# Minibinder replacements against a clostridial phosphohydrolase

The target is a phosphohydrolase from Clostridia, possibly a single domain of the protein.

Target sequence: MNKELTREMIKYLNGDVKRINHMLKVRAFSEIIADGEKTDEKTKDVLLSAAAVHDIGIHICEKKYGSTAGCYQEKEGPDEARKLMTSLGFPKDDIERVCFLVAHHHTYTDDMSPDYRILIEADFIVNAFEDSLNEKAVRAARKNIFRTETGKKLLDEMYLGKHCEE

The site combines helices and loops, including the target's His106–Asp110 loop and a stretch from Phe124 to Ile145. The 77-residue binder meets it mainly through its first helix and second strand.

Starting binder: GEITFIAKTNDLKEVGYALQKFFYTYFRFYIIDKKLGKDSLTATFTNKDYDVEAIARKLKGTNEIEVTVTITKAENQ

In silico complex, binder last:
């Protein structure tokens, strides 16, 4: 069902190609990290669904307010994700879990579950390029924020070169 | 620059979450370090232009937390 949700996200964003590509990249990195961490299939399915819609709140904020400034993405994003997932017949528990992840995907906590942790890491990997973070910032996030071995290896290979095995 | 303000709470974790939400929502800052202690929290954020260090400390004898935010220019490359 997460692939159906991905198709509905693309349809929903209706020509917002930058946002569509961002969501697809985060979903792809989420899958890579989940597989490398040997995440169980149920958790992976919820994670990939969350990745497909994690930034949907930005689109609504731009539509409602003309900018993302002062927008409650924490409320708007989950509300839109719920609508899409309900229309596709997702189980209620999966909908609520995805809504939680959408609401919190840019807030780091010490007790994050695997789906939450992987989503945050995948989102950072994509945003490090899209928002032009420098090497020192990526190295600090690798040391202090990233917890998965797969996520750290992706940062090493993509941003820090093959000599960054520390 | 430096700004100091008082949060009407003694919950360092909630202050940390609020800081993350605030800096991401309004400025697209990404957290790159967080250290939670018994009576203090330090969080470091960055974007392409700036680094931010936020230090939250419980005020002794109150239900308040003092937050100091320091912003410096990020190093390019």
């Amino acid at each position: 069902m997460n692939k159906e949700l991905t198709r509905e996200m693309i349809k929903y964003l209706n020509g917002d190609v930058k946002r569509i590509n961002h969501m697809l990249k985060v979903r792809a990195f989420s899958e890579i990290i989940a597989d490398g961490e040997k995440t169980d299939e149920k958790t992976k399915d919820v994670l990939l669904s969350a990745a497909a819609v994690h930034d949907i709140g930005i689109h609504i904020c731009e539509k409602k307010y003309g900018s993302t400034a002062g927008c409650y993405q924490e409320k708007e994003g989950p509300d839109e994700a719920r609508k899409l997932m309900t229309s596709l017949g997702f189980p209620k528990d999966d909908i609520e879990r995805v809504c939680f992840l959408v609401a919190h995907h840019h807030t780091y906590t010490d007790d994050m579950s695997p789906d939450y942790r992987i989503l945050i890491e995948a989102d950072f990997i994509v945003n490090a390029f899209e928002d032009s973070l420098n090497e020192k910032a990526v190295r600090a996030a690798r040391k202090n924020i990233f917890r998965t071995e797969t996520g750290k290896k992706l940062l090493d290979e993509m941003y820090l070169g093959k000599h960054c095995e520390e | 620059g430096e700004i100091t303000f008082i949060a009407k709470t003694n919950d360092l974790k909630e202050v940390g979450y609020a800081l993350q939400k605030f800096f991401y929502t309004y400025f697209r800052f990404y957290i790159i370090d967080k250290k939670l202690g018994k009576d203090s929290l330090t969080a470091t954020f960055t974007n392409k232009d700036y680094d931010v260090e936020a230090i939250a400390r419980k005020l002794k004898g109150t239900n308040e937390i003092e937050v100091t935010v320091t912003i410096t220019k990020a190093e390019n490359q």

All structures and outcomes here are model predictions, untested by experiment.

## Gln20→Asn, Arg28→Met, Tyr30→Lys, Ile31→Glu

The predicted change in binding for this mutant is a large decrease, with no reliable pose. In the starting binder, Arg28 and Tyr30 both bond to target Asp131, Gln20 hydrogen-bonds to the backbone of target Tyr108, and Ile31 rests against target Tyr108 and Ile145. Burying a charge at 31 may be costly, but the four effects cannot be separated.

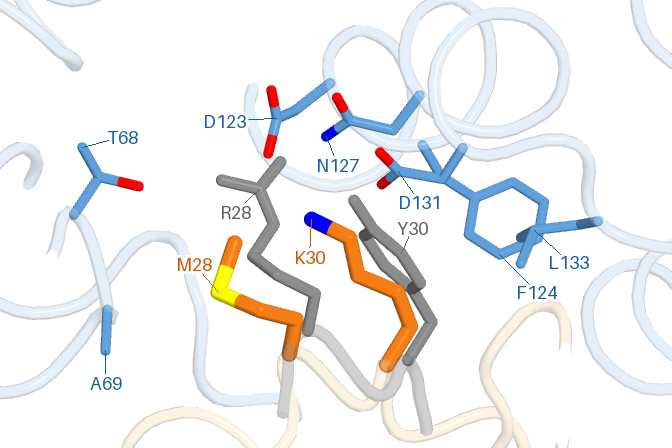
Tyr30→Lys and Arg28→Met near target Asn127, Asp131 and Leu133, with old side chains gray, new ones orange and target residues blue. Here and below, any dashes link polar atoms that lie close in one sampled model; the text follows the consensus of the predictions, so the two can differ.

## Lys34→Tyr, Leu36→Lys

If these replacements are applied, predicted binding goes up. Binder position 34 trades a hydrogen bond to the backbone of target Tyr108 for packing against that residue, while position 36 loses a faint contact with target Asp110. The added aromatic surface is the likelier cause. This mutant becomes the running best.

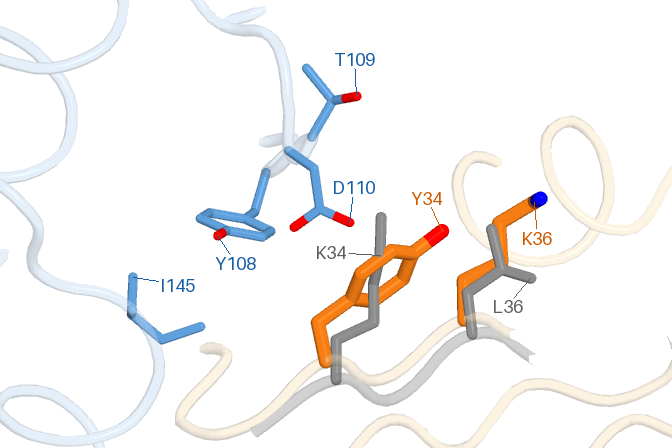
Lys34→Tyr and Leu36→Lys beside target Tyr108, Thr109 and Asp110.

## Lys21→Val, Tyr24→His, Ile31→Pro, Thr62→Ser

This set renders the binder less sticky in the model, and is dropped. Val21 gives up the salt bridge to target Glu74, and Pro31 loses the packing against target Tyr108 and only grazes Ile145. His24 gains a hydrogen bond to the backbone of target His106, apparently too little to compensate. Position 62 lies off the interface.

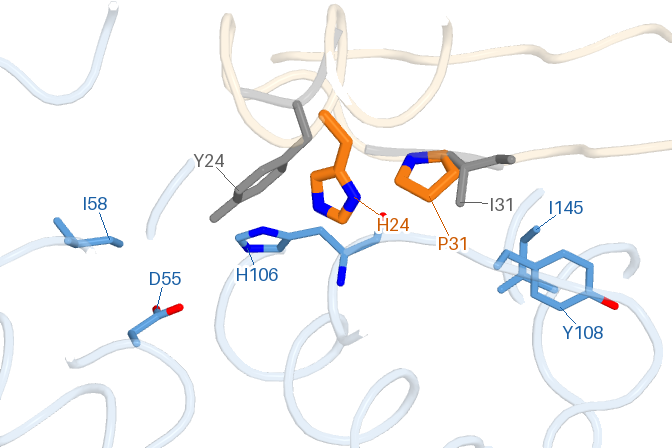
Tyr24→His and Ile31→Pro with target His106, Tyr108 and Ile145.

## Lys13→Arg, Tyr26→Asn

With this pair, the predicted interaction is essentially undisturbed. Arg13 gains a salt bridge to target Asp111, while Asn26 loses the tyrosine's contact with target Gly70. The effects may cancel, or both may be small. The running best stays.

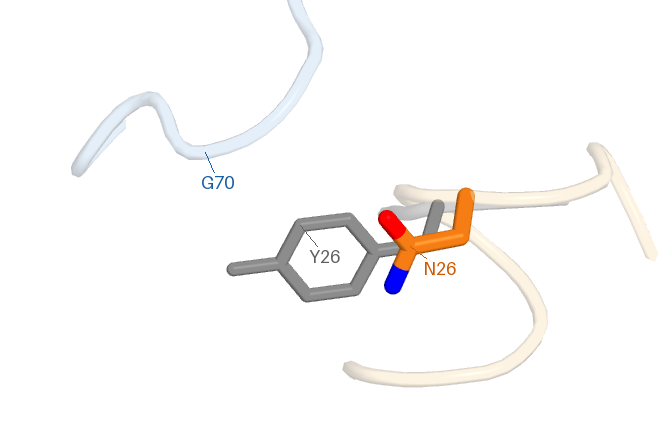
Tyr26→Asn beside target Gly70.

## Tyr17→Ile, Lys21→Ala, Ile31→Arg, Tyr34→Val

Were the binder to take on these replacements, the expected result would be a large loss of binding. No dependable pose emerges, and the mutant is discarded. It removes the rings lying against the target's Thr107–Thr109 segment and the salt bridge to target Glu74, and puts a charge where Ile31 meets hydrophobic surface. Any of these could contribute.

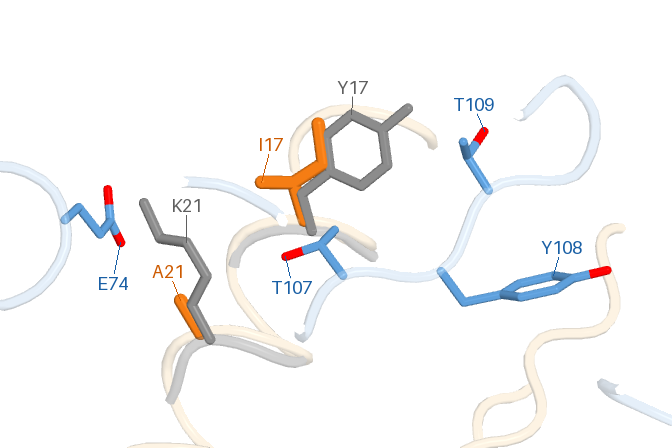
Tyr17→Ile and Lys21→Ala, overlaid on the earlier design's pose, near target Glu74, Thr107 and Thr109.

## Lys13→Arg, Thr25→Gly

Swapped into the running best, this pair leaves predicted binding about the same and is not kept. Arg13 finds no lasting partner this time, so its earlier salt bridge looks marginal. Position 25 merely exchanges a faint contact with target Gln73 for others along Thr68–Gly70.

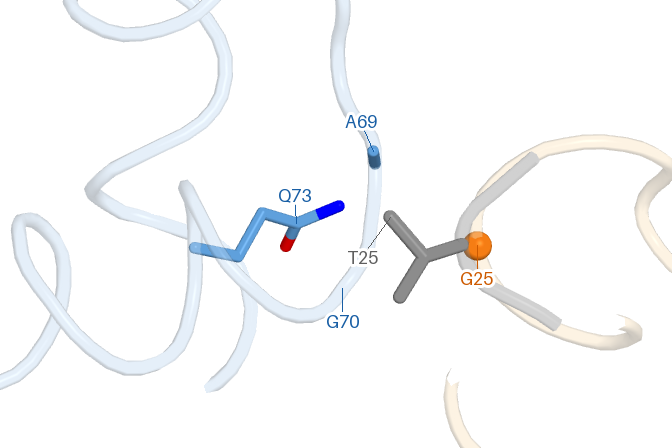
Thr25→Gly near target Ala69, Gly70 and Gln73.

## Tyr30→Arg, Asp33→Gln, Tyr34→Lys, Asn47→Asp

The computed effect is a large decrease in binding, and the mutant, which cannot be placed reliably, is dropped. Tyr30 had packed against target Phe124, Asn127, Asp131 and Leu133, where a flexible, charged arginine may be a poor substitute for a ring. Lys34 also undoes the aromatic packing on target Tyr108. Asp33 had contacted target Asn144, while Asn47 only brushed Leu133.

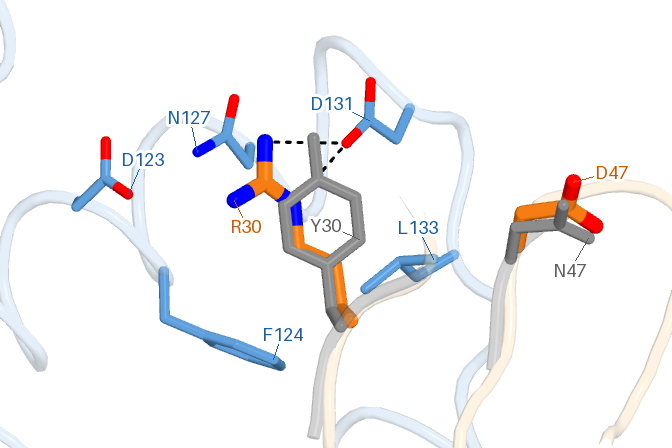
Tyr30→Arg and Asn47→Asp near target Phe124, Asn127, Asp131 and Leu133.

## Gln20→Lys, Tyr24→His, Ile32→Glu, Lys35→Pro

If these four are applied, predicted binding falls sharply and the pose becomes uncertain, so none is kept. Glu32 brings a charge to the spot where isoleucine covered target Ala137, Ala140 and Ala141, and Pro35 may distort the strand. The binder also gives up Gln20, which bonded to the target backbone. His24 appeared earlier in a mutant that kept its pose, making it a weaker suspect.

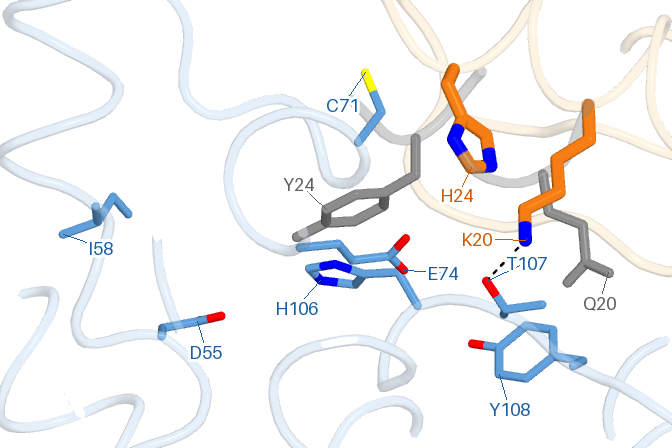
Tyr24→His and Gln20→Lys near target His106, Thr107 and Tyr108.

## Ile32→Met, Lys48→His

This pair renders the binder less sticky in the model and is set aside. Met32 keeps the backbone hydrogen bond to target Asn144 but loses Ala141, and neighboring binder Ile31 slips off target Tyr108. His48 only skims target Ser132, where lysine packed. A branched side chain may suit position 32 better, though either replacement could be responsible.

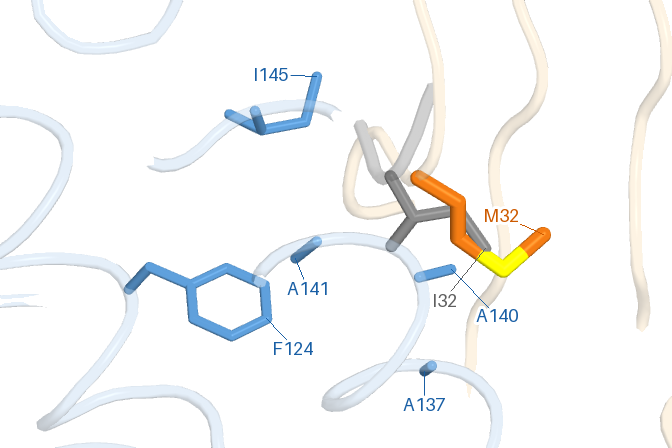
Ile32→Met among target Ala137, Ala140 and Ala141.

## Tyr26→Leu, Tyr30→Ile, Ile32→Ala, Tyr34→Phe

Due to these replacements, the predicted interaction is badly undermined, leaving no credible pose. Ile30 lacks the ring that sat against target Phe124 and Leu133, and Ala32 offers the target's alanines little surface. These seem likelier causes than the changes facing target Gly70 and Tyr108, suggesting that shape matters as well as hydrophobicity. The running best stands.

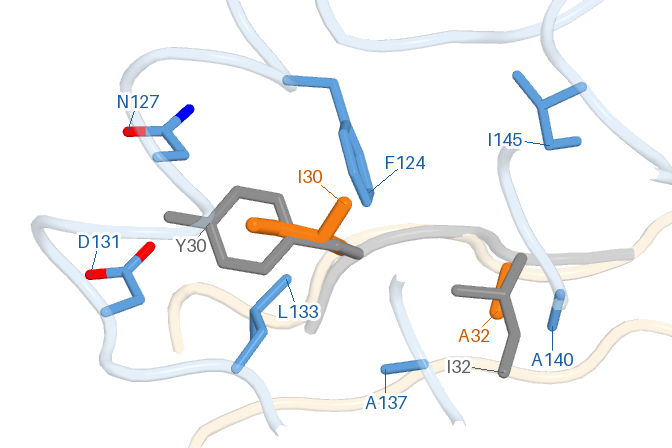
Tyr30→Ile and Ile32→Ala near target Phe124, Leu133, Ala137 and Ala140.

## Tyr30→Phe, Lys35→Ile

Were the binder to adopt this pair, predicted binding would hardly change, and it is not carried forward. Phe30 loses the hydrogen bond to target Asp131 and contact with Phe124, but still packs against Asn127, Asp131 and Leu133. Binder Arg28 gains a bond to target Asn127, and position 35 loses only a faint contact. The ring at 30 appears to matter more than its hydroxyl.

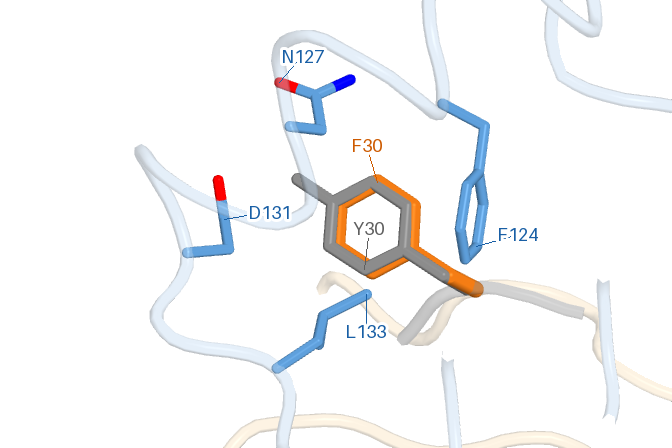
Tyr30→Phe with target Phe124, Asn127, Asp131 and Leu133.

## Tyr17→Arg, Lys21→Val, Tyr26→Asn, Tyr30→His

Swapped in together, these replacements greatly boost predicted binding, giving a new running best. Arg17 leaves target Thr109, forms a salt bridge with Glu74, and hydrogen-bonds to His104 and the backbone of Ala103. It thus takes over the charge pairing from binder position 21, where valine now simply packs. Asn26 bonds to the backbone of target Gly70, and His30 preserves the tyrosine's contacts, including the bond to target Asp131.

Val21 and Asn26 both appeared earlier in mutants without a gain, so Arg17's network is a plausible driver, though it is not tested alone.

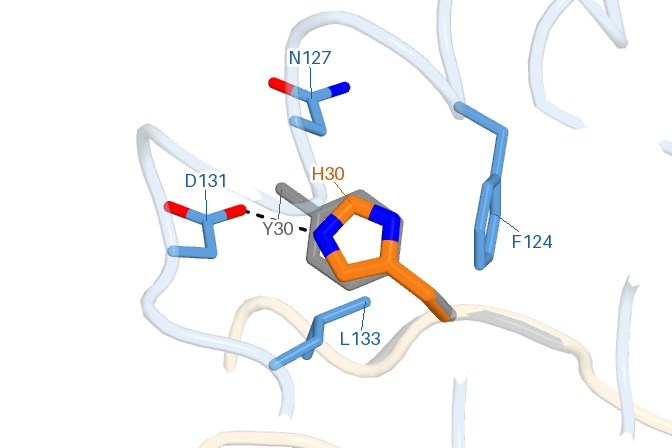
Tyr30→His with target Phe124, Asn127, Asp131 and Leu133.

## Arg17→Ile, Ile32→Arg, Tyr34→Trp, Glu75→Met

The predicted change is a large decrease in binding, without a trustworthy pose, and the running best is retained. Ile17 and Met75 cannot make the salt bridges to target Glu74 and Lys136. Arg32 puts a long, charged chain against the target's alanines, and Trp34 may crowd its Tyr108–Asp110 segment. Their individual shares are unknown.

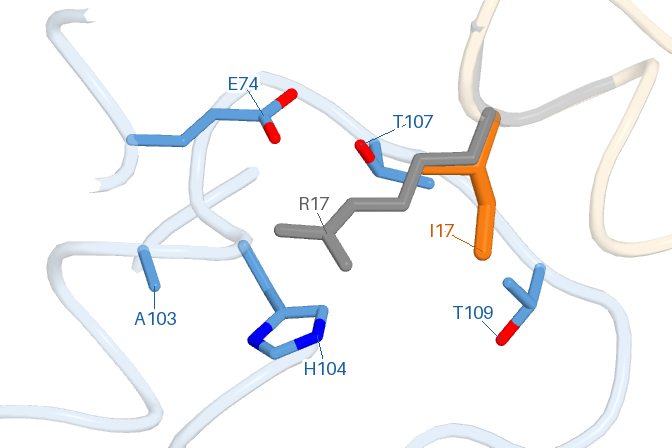
Arg17→Ile, overlaid on the earlier design's pose, near target Glu74, Ala103, His104 and Thr107.

## Ile31→Pro, Lys73→Pro

If both prolines are introduced, predicted binding drops steeply and no convincing pose remains, so the mutant is dropped. Ile31 had packed against target Tyr108 and Ile145. Binder Lys73 has no stable target contact, but both positions lie in strands, where proline removes a backbone hydrogen-bond donor. Damage to the fold may therefore add to the lost packing.

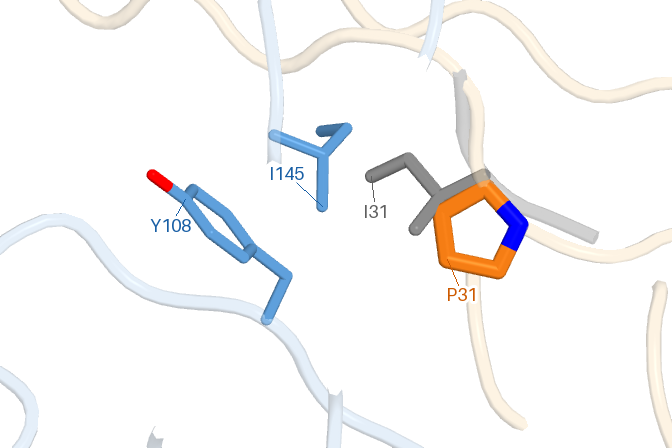
Ile31→Pro, overlaid on the earlier design's pose, beside target Tyr108 and Ile145.

## Asn10→Ser, Lys13→Tyr, Asp33→Asn, Ile65→Thr

This set renders the binder stickier in the model and becomes the running best. Tyr13 trades a salt bridge with target Asp111 for packing across Thr107 and Thr109, which the original Tyr17 once covered. Arg17 shifts a hydrogen bond from target His104 to Thr107. Asn33 still meets target Asn144, and positions 10 and 65 stay off the interface, so the new ring is the likeliest contributor.

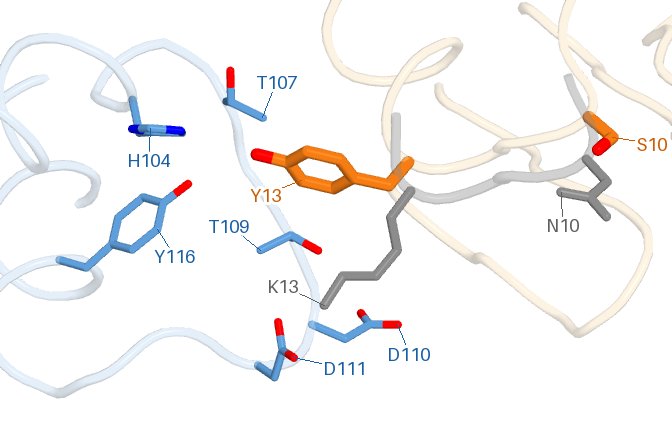
Lys13→Tyr and Asn10→Ser near target Thr107, Thr109 and Asp111.

## Arg17→Glu, Ile31→Glu, Ile32→Val, Lys48→Phe

Due to these replacements, the modelled interaction is severely undermined, and the mutant, lacking a reliable pose, is discarded. Glu17 would face the like charge of target Glu74, and Glu31 would sit against target Tyr108 and Ile145. Both seem more disruptive than shortening position 32 or replacing the lysine beside target Ser132.

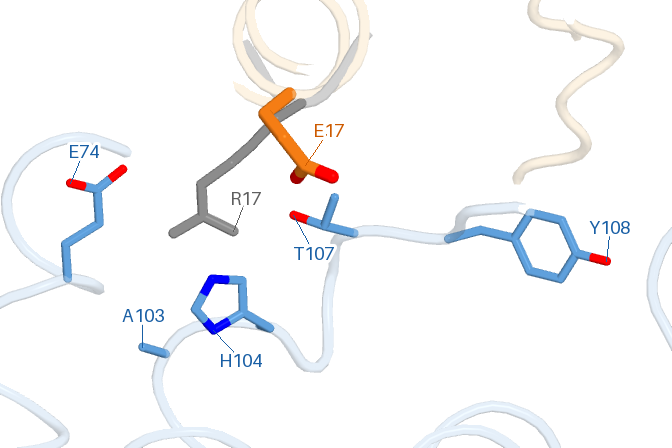
Arg17→Glu, overlaid on the earlier design's pose, near target Glu74, Ala103 and His104.

## The overall best design

The best design is the mutant that introduced Tyr13, which also inherits Arg17, Val21, Asn26, His30, Tyr34 and Lys36. It has a confidently modelled interface and is predicted to bind far better than the start.

Final binder: GEITFIAKTSDLYEVGRALQVFFYTNFRFHIINYKKGKDSLTATFTNKDYDVEAIARKLKGTNETEVTVTITKAENQ

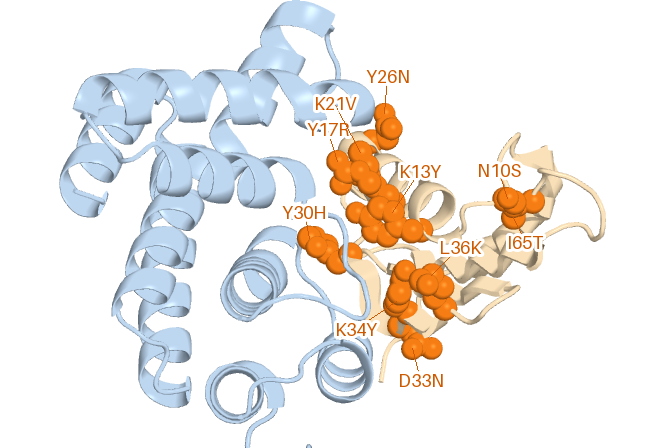
The final complex, with the target pale blue, the binder pale orange and side chains that differ from the start as orange spheres.

## What this target wants

On the binder's helix, the predictions favor arginine at 17 to engage target Glu74 and the Ala103 backbone, with tyrosine at 13 covering target Thr107 and Thr109. Gln20 and Tyr24 hold the same target loop throughout.

On the strand, they favor a ring at 30, with histidine or tyrosine also bonding to target Asp131. Isoleucine suits 31, against target Tyr108 and Ile145, and 32, against the target's alanines. Tyrosine at 34 adds packing on target Tyr108. Binder Arg28 and Glu75 supply salt bridges to target Asp131 and Lys136.

The predictions disfavor charges at 31 or 32, non-aromatic residues at 30, isoleucine or glutamate at 17, and prolines in the strands. Because every mutant combines several replacements, each of these preferences is an inference.